# Designing a minibinder against a bacterial DsrE family protein

The target is a bacterial DsrE family protein.

Target sequence: MTNKVLIALSCGTNNTNRSTRGFHLATVAHKEGKEVTMFLLDEAVYLAKEGLIEHVRAATGDVADDLLTYLQAHEVPILVCTPCAKARRIAEEDLIEGAKMAPATELIRLSCESAVISL

Starting minibinder: SSEEELLNEEARAAAFAEEIRMAMEDEEDEQDLEELLMEMPDEQFRNFTDMFMRFAPTFGFEAEMQERLREIIRKRMEGS

This is the structural model for those sequences.
Amino acid sequence: MTNKVLIALSCGTNNTNRSTRGFHLATVAHKEGKEVTMFLLDEAVYLAKEGLIEHVRAATGDVADDLLTYLQAHEVPILVCTPCAKARRIAEEDLIEGAKMAPATELIRLSCESAVISL
Amino acid sequence: SSEEELLNEEARAAAFAEEIRMAMEDEEDEQDLEELLMEMPDEQFRNFTDMFMRFAPTFGFEAEMQERLREIIRKRMEGS
Repeated sequence: MTNKVLIALSCGTNNTNRSTRGFHLATVAHKEGKEVTMFLLDEAVYLAKEGLIEHVRAATGDVADDLLTYLQAHEVPILVCTPCAKARRIAEEDLIEGAKMAPATELIRLSCESAVISL
Repeated sequence: SSEEELLNEEARAAAFAEEIRMAMEDEEDEQDLEELLMEMPDEQFRNFTDMFMRFAPTFGFEAEMQERLREIIRKRMEGS
């Protein structure tokens, strides 16, 4: 029985309530003892670009920064869709600490072995 | 809430469709996907086919792409 959770987030600055919720669910799942991975695709890849997540605010803007800090401190993997990042001219060097590029096949593998929450 | 559950299902379907589209964008990526599907454990393969059957009819997979995926699935199920 797997205790793996995959948070697949496709929203970034275009829906700050959903993007913040994605990070929040990842921290909640990790605090519950789950093996958590975040997977950023489409607009959400911008959230992994160094210097950008600091500007992502919901009504309580500080929440996204705190949640990301938690994930980084606990080494929760943050995977960034390679073709999505390339289309947006985001290179591996541009990624925040703890984030790395991943191909679509790795995302498919995780989806097949995890409980998936997509936002 | 029923609305929240519907939104999550739509997001999962959209994510799945995009993942497949990206994985089949060129011949090298498609070979990697085929290798993954042939080698993954049976439980994970069933999860993949469940997602495919649930989402493919409603998310506009190109007919050619669906046929190619069905061929890969059939190969794995036959164990050849």

All structures and effects on binding described here are computational predictions, not measurements.

## 1. L7K + E18R + A23M

In the binder's first helix, Leu7 grazed target Arg18, Glu18 sat near the like-charged target Asp42, and Ala23 brushed target Ala104, Thr105 and Ile108. The mutant was a far poorer predicted binder than the starting design and could not be placed reliably. Any charge relief from E18R may have been outweighed by crowding at position 23 or repulsion at 7.

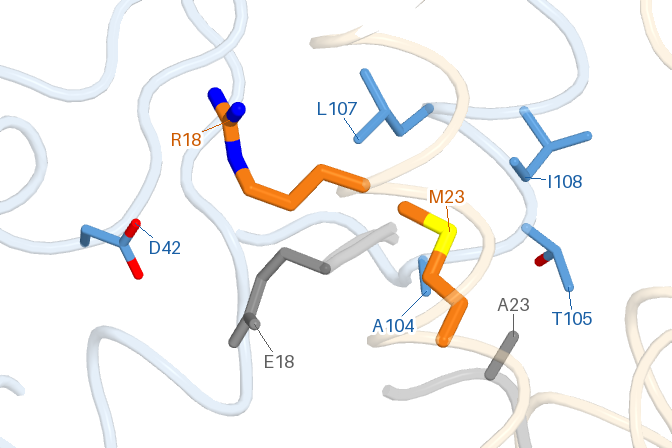
A23M and E18R near target Asp42, Ala104 and Ile108, with old side chains gray, new ones orange and target residues blue. Here and below, any dashes link polar atoms that lie close in one sampled model; the discussion ignores those that don't recur across predictions.

## 2. E4W + E18P + E19Y

Binder Glu4 had no consistent contact, Glu18 lay near target Asp42, and Glu19 rested against target Leu107. This was a poorer predicted binder, with an uncertain pose. Proline inside the first helix is one suspect, since it breaks backbone hydrogen bonding.

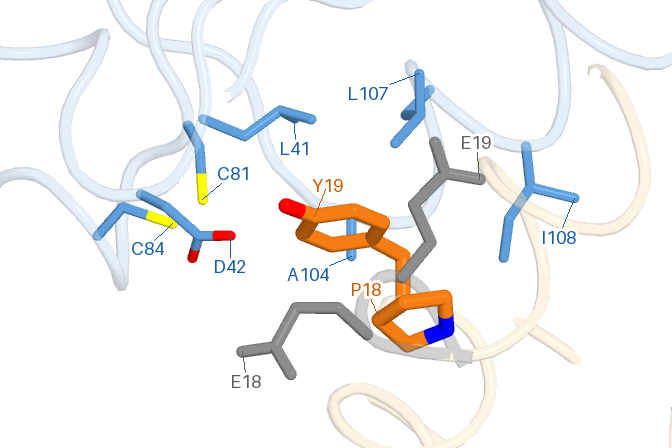
E19Y and E18P near target Asp42, Leu107 and Ile108.

## 3. A15M + N47W

Binder Ala15 lightly touched target Leu41 and Ser118, while Asn47, in the third helix, lay against target Cys112 and hydrogen-bonded to its backbone. A far poorer predicted binder resulted, with no dependable pose. Either larger side chain might not have fitted, and tryptophan would probably have forfeited that bond.

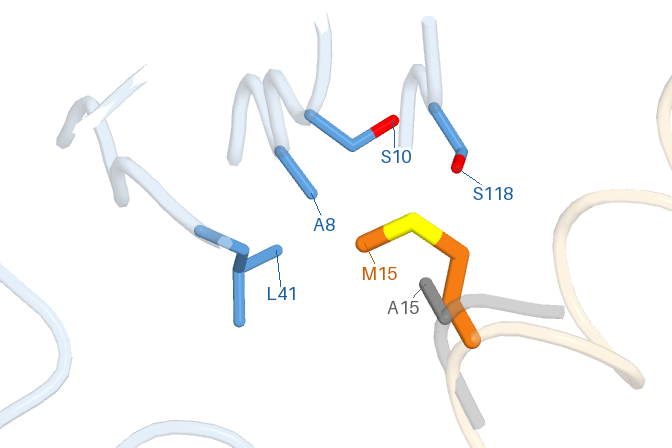
A15M beside target Leu41 and Ser118.

## 4. I20M + Q44R

Binder Ile20 grazed target Ile108, and Gln44 met target Cys112 and Glu113, hydrogen-bonding to the latter. The pair made a much poorer predicted binder. Arginine might have paired with the glutamate, but no credible complex emerged, and the cause stayed unclear.

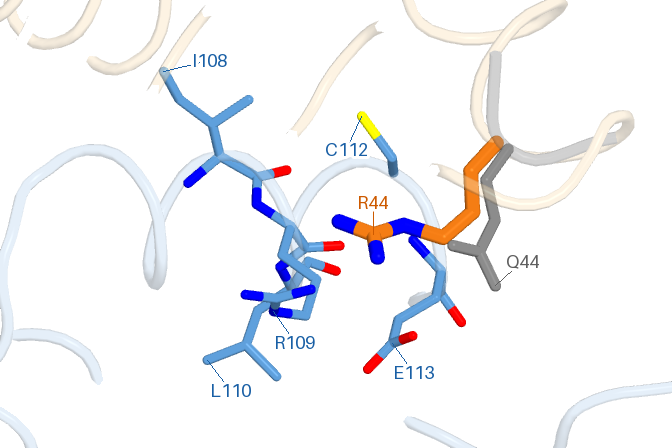
Q44R, laid onto the earlier pose, near target Cys112 and Glu113.

## 5. E4R + L7K + R12K

Binder Glu4 had no regular partner, Leu7 skimmed target Arg18, and Arg12 leaned on target strand residue Ser118. The mutant was a poorer predicted binder and its placement was doubtful. Added positive charge near the target's arginine may have contributed.

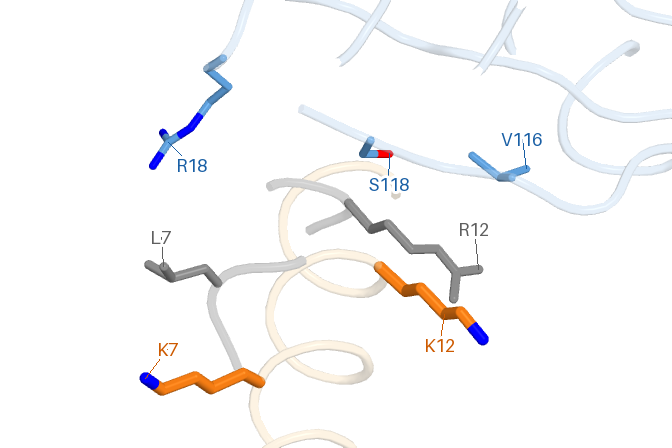
R12K and L7K near target Arg18, Val116 and Ser118.

## 6. F48L

Phe48, in the binder's third helix, covered Ile108 and Cys112, one turn apart on a target helix. This single swap gave a far poorer predicted binder with no reliable pose. Leucine is also hydrophobic, so the ring's size and shape probably mattered.

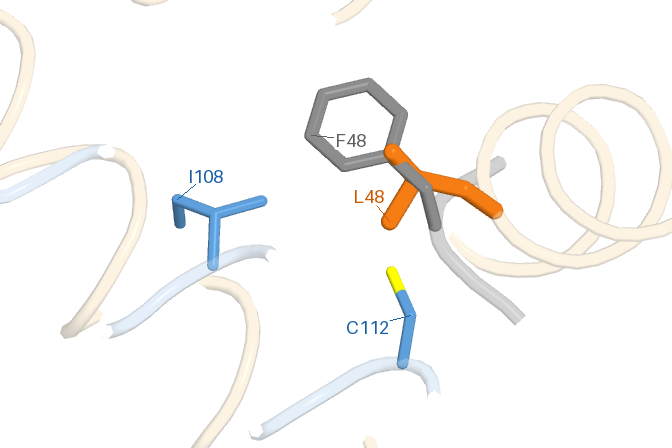
F48L against target Ile108 and Cys112.

## 7. E4Q + A11L + E19D

Binder Glu4 made no lasting contact, Ala11 sat against target Leu119, and Glu19 against target Leu107. The mutant was a much poorer predicted binder, without a trustworthy pose. Leucine may have crowded position 11, or aspartate may have held its charge too near a hydrophobic surface.

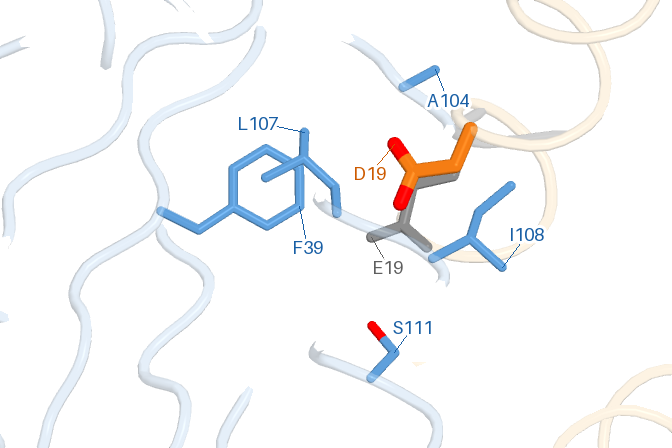
E19D, laid onto the earlier pose, near target Leu107 and Ile108.

## 8. Q44P

Binder Gln44, early in the third helix, touched target Cys112 and hydrogen-bonded to target Glu113. The mutant was a better predicted binder and became the current lead. Proline still touched both residues, so the hydrogen bond appeared dispensable. Proline often suits a helix's first turn and may have stiffened this one.

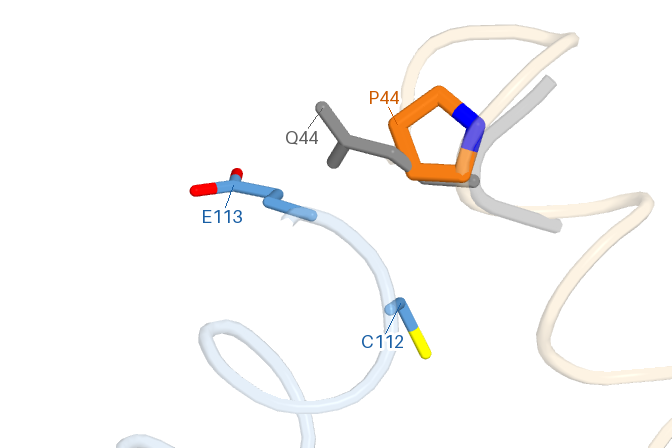
Q44P beside target Cys112 and Glu113.

## 9. S1N + I20L

The binder's terminal Ser1 had no steady partner, and Ile20 just reached target Ile108. Compared with the current lead, this was a poorer predicted binder. Leucine kept the same glancing contact and asparagine made none, leaving the drop unexplained.

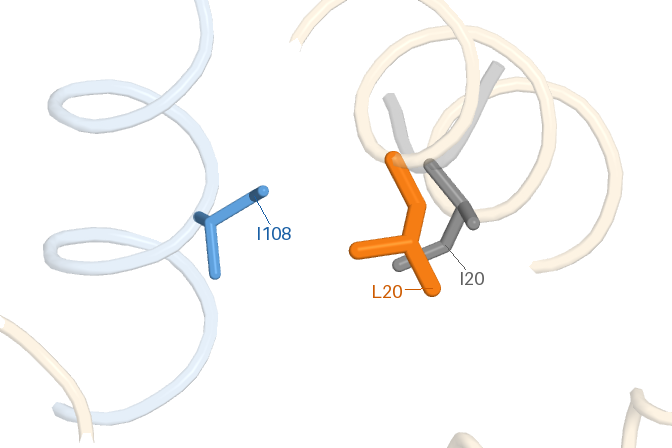
I20L beside target Ile108.

## 10. R12D + A23K + L36V

In the current lead, binder Arg12 had no stable contact, Ala23 brushed target Ala104 and Ile108, and second-helix Leu36 spanned target Thr105, Ile108 and Arg109. The result was a far poorer predicted binder with an unsettled pose. Burying lysine or shortening the leucine could each have hurt.

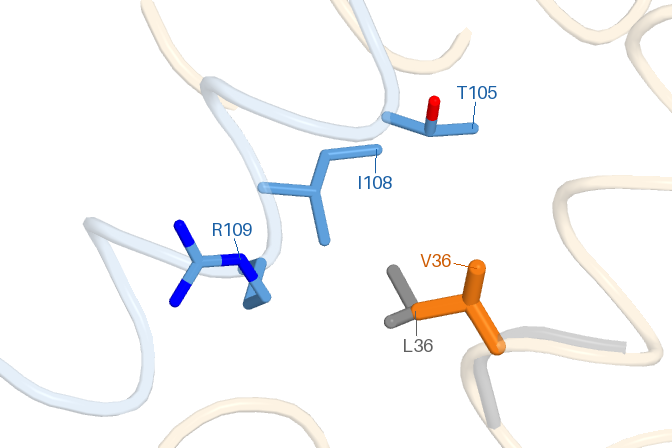
L36V, laid onto the earlier pose, near target Thr105, Ile108 and Arg109.

## 11. E3M + E19A

Binder Glu3 had no persistent contact, whereas Glu19 pressed on target Leu107 and Ile108. This better predicted binder became the current lead, retaining Q44P. Alanine kept both contacts and methionine added none. Removing a charge from the hydrophobic patch was the likelier cause, though neither swap was tried alone.

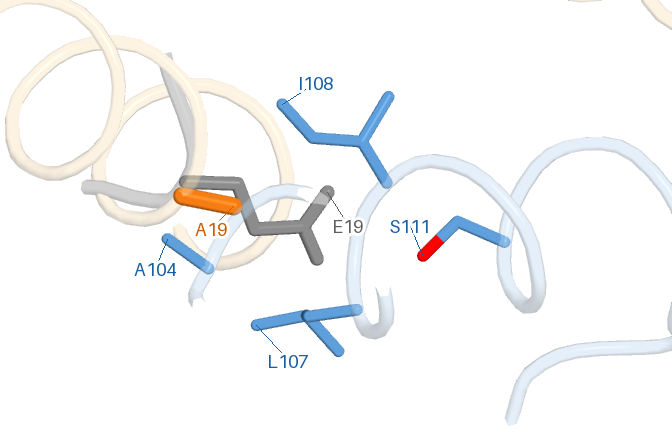
E19A against target Leu107 and Ile108.

## 12. E34G

Glu34, in the binder's second helix, did not regularly touch the target. The mutant was a comparable predicted binder and was not kept. Glycine made no contact either, and any cost to helix stability went unseen.

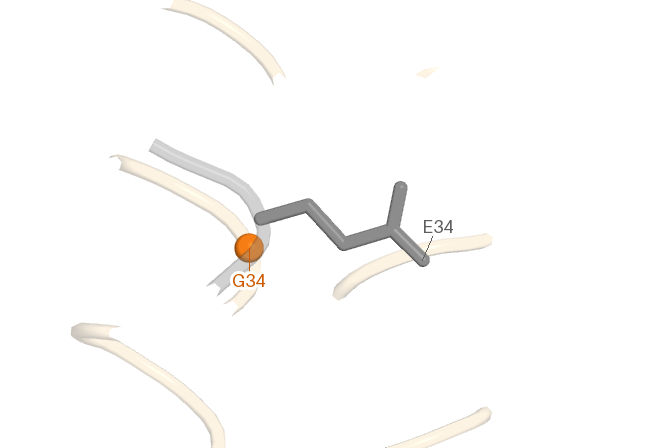
E34G, with no target residue close enough to draw.

## 13. L6E + D29E

Neither Leu6 in the binder's first helix nor Asp29 in its second had a steady target partner. Together the swaps gave a better predicted binder and joined the current lead. Glu6 stayed free, while Glu29 just reached target Thr105. The extra reach may have helped, although so faint a contact explained little.

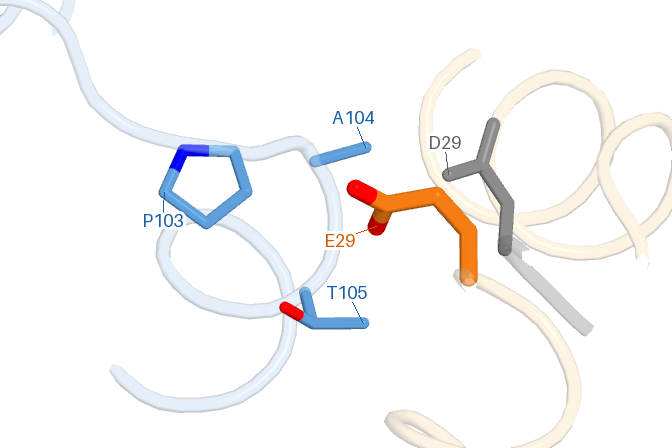
D29E near target Pro103, Ala104 and Thr105.

## 14. N8Q

Binder Asn8, in the first helix, grazed target Ser118. The mutant was about as good a predicted binder as the current lead, which stayed. Glutamine made no steady contact, and binder Arg12 also left Ser118, suggesting these contacts counted for little at this stage.

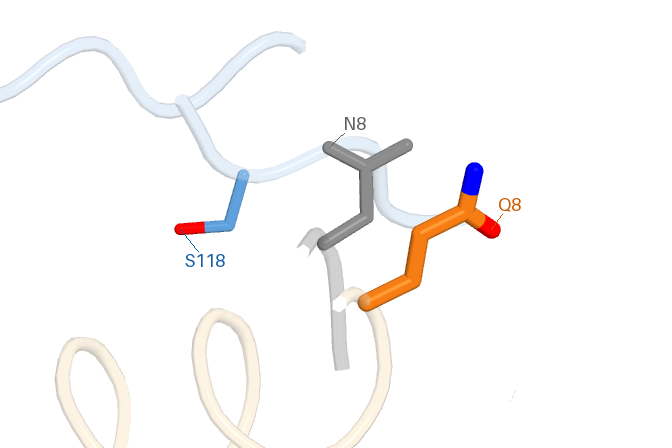
N8Q near target Ser118.

## 15. D32L + F48W

Binder Asp32 skimmed target Thr105, and Phe48 lay across target Ile108 and Cys112. A far poorer predicted binder emerged, with no convincing pose. Given the F48L result, position 48 may have needed phenylalanine's particular fit, but D32L could also have been responsible.

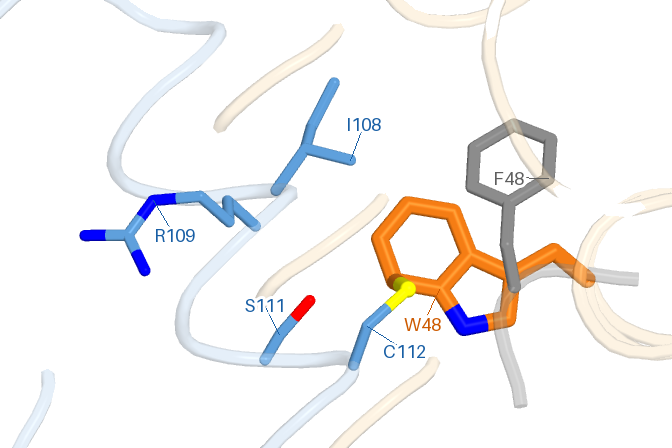
F48W near target Ile108, Ser111 and Cys112.

## 16. A15V + A23V + M24L

In the binder's first helix, Ala15 brushed target Leu41, Leu107 and Ser118, Ala23 brushed target Ala104, Thr105 and Ile108, and Met24 had no steady contact. The mutant was a better predicted binder, and all three swaps entered the current lead.

Val15 settled against target Leu41, Val23 firmed up all three of alanine's contacts, and Leu24 made none. Binder Ile20 closed onto target Ile108, while Glu29 met target Pro103 and hydrogen-bonded to the backbone of target Ala104. Binder Pro44 lost target Glu113. The valines plausibly filled small gaps where the longer methionine or lysine of earlier mutants may not have fitted, though no swap was isolated.

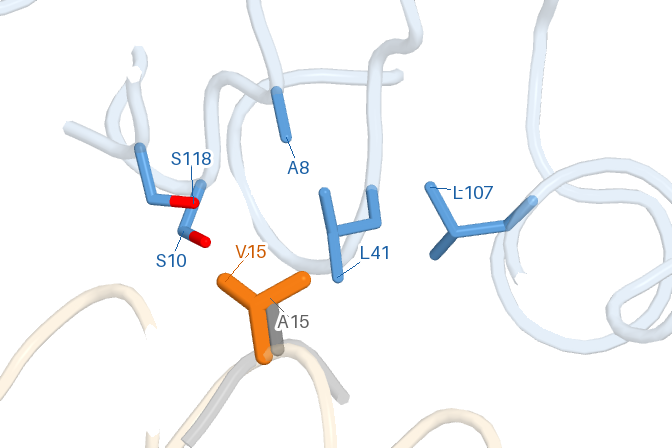
A15V near target Leu41, Leu107 and Ser118.

## 17. M51F + A63E

Binder Met51, in the third helix, rested on target Ser111 and Cys112, while fourth-helix Ala63 had no regular partner. This was a much poorer predicted binder. Neither new residue held a contact, and binder Ala11 and Arg12 left target Ser118, although Pro44 regained target Glu113. The rigid ring perhaps could not follow methionine's path, but A63E may have contributed.

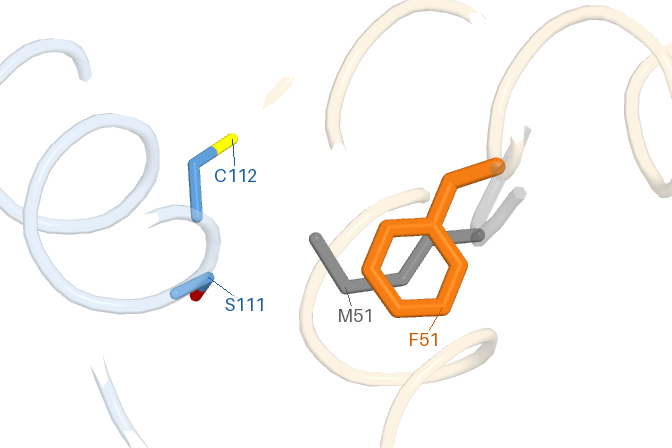
M51F near target Ser111 and Cys112.

## 18. N8Q

In the current lead, binder Asn8 now hydrogen-bonded to the backbone of target Ser118. This time the swap produced a poorer predicted binder. Gln8 touched target Ala115 and bonded to the backbone of target Val116, while binder Arg12 bonded to that of target Ser114. Binder Ala11 and Arg12 left Ser118, Val15 traded target Leu41 for Leu107, and Leu36 gained target Thr105.

The longer amide apparently shifted the first helix along the target. That could explain why a swap that was neutral earlier carried a cost once Asn8 had its backbone bond.

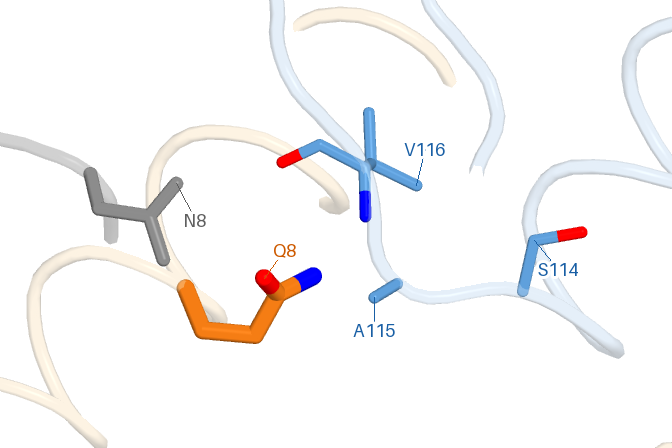
N8Q near target Ser114, Ala115 and Val116, with the old binder laid onto the new pose.

## 19. R21L + E27P

Neither Arg21 in the binder's first helix nor Glu27 in its second consistently touched the target. The mutant was a poorer predicted binder. The new residues made no contacts, yet binder Arg12, Val15 and Met22 lost target Ser118, Leu41 and Cys84, respectively, while Pro44 regained target Glu113. The swaps may have acted indirectly, by reshaping the binder.

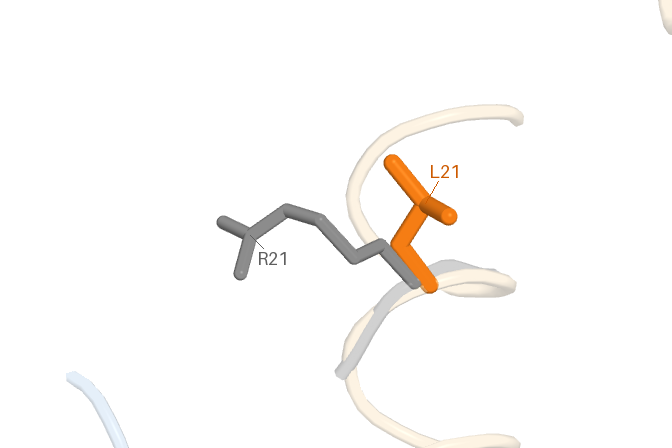
R21L, with no target residue near enough to draw.

## The final design and what the target wants

Mutant 16 was the best overall, carrying E3M + L6E + A15V + E19A + A23V + M24L + D29E + Q44P. It was a far better predicted binder than the start, with a confidently modelled interface.

Final sequence: SSMEEELNEEARAAVFAEAIRMVLEDEEEEQDLEELLMEMPDEPFRNFTDMFMRFAPTFGFEAEMQERLREIIRKRMEGS

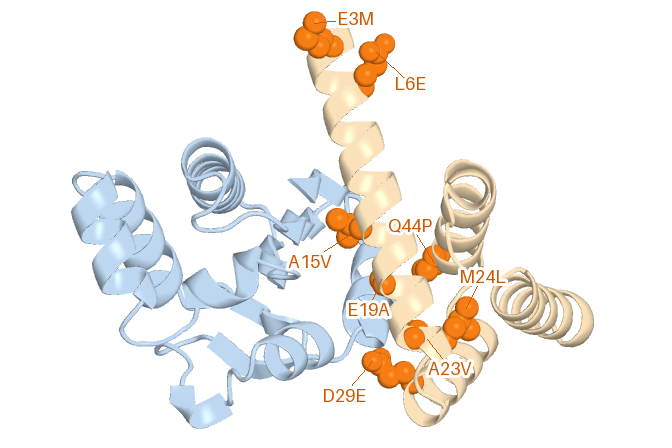
The final complex, with the target pale blue, the binder pale orange and side chains changed from the start shown as orange spheres.

The predictions favor close, mostly hydrophobic cover of the target helix running through Ala104, Leu107, Ile108 and Cys112. On the binder, that means small Ala19 and Val23, flanked by Ile20, Leu33 and Leu36, with phenylalanine at 48 and flexible methionine at 51. Binder Val15 covers target Leu41, and Met22, never varied, covers target Cys81, Pro83 and Cys84.

Around this core, the predictions favor polar side chains that reach the target's backbone: binder Asn8 to Ser118, Glu29 to Ala104 and Thr105, and Asn47 to Cys112. Proline suits binder position 44.

They disfavor leucine at binder position 48 and glutamine at 8 once asparagine's bond has formed. Less certainly, because those swaps came in groups, they argue against long side chains at 15 and 23, larger rings at 47, 48 and 51, charge at 19 and 23, and proline within the first helix.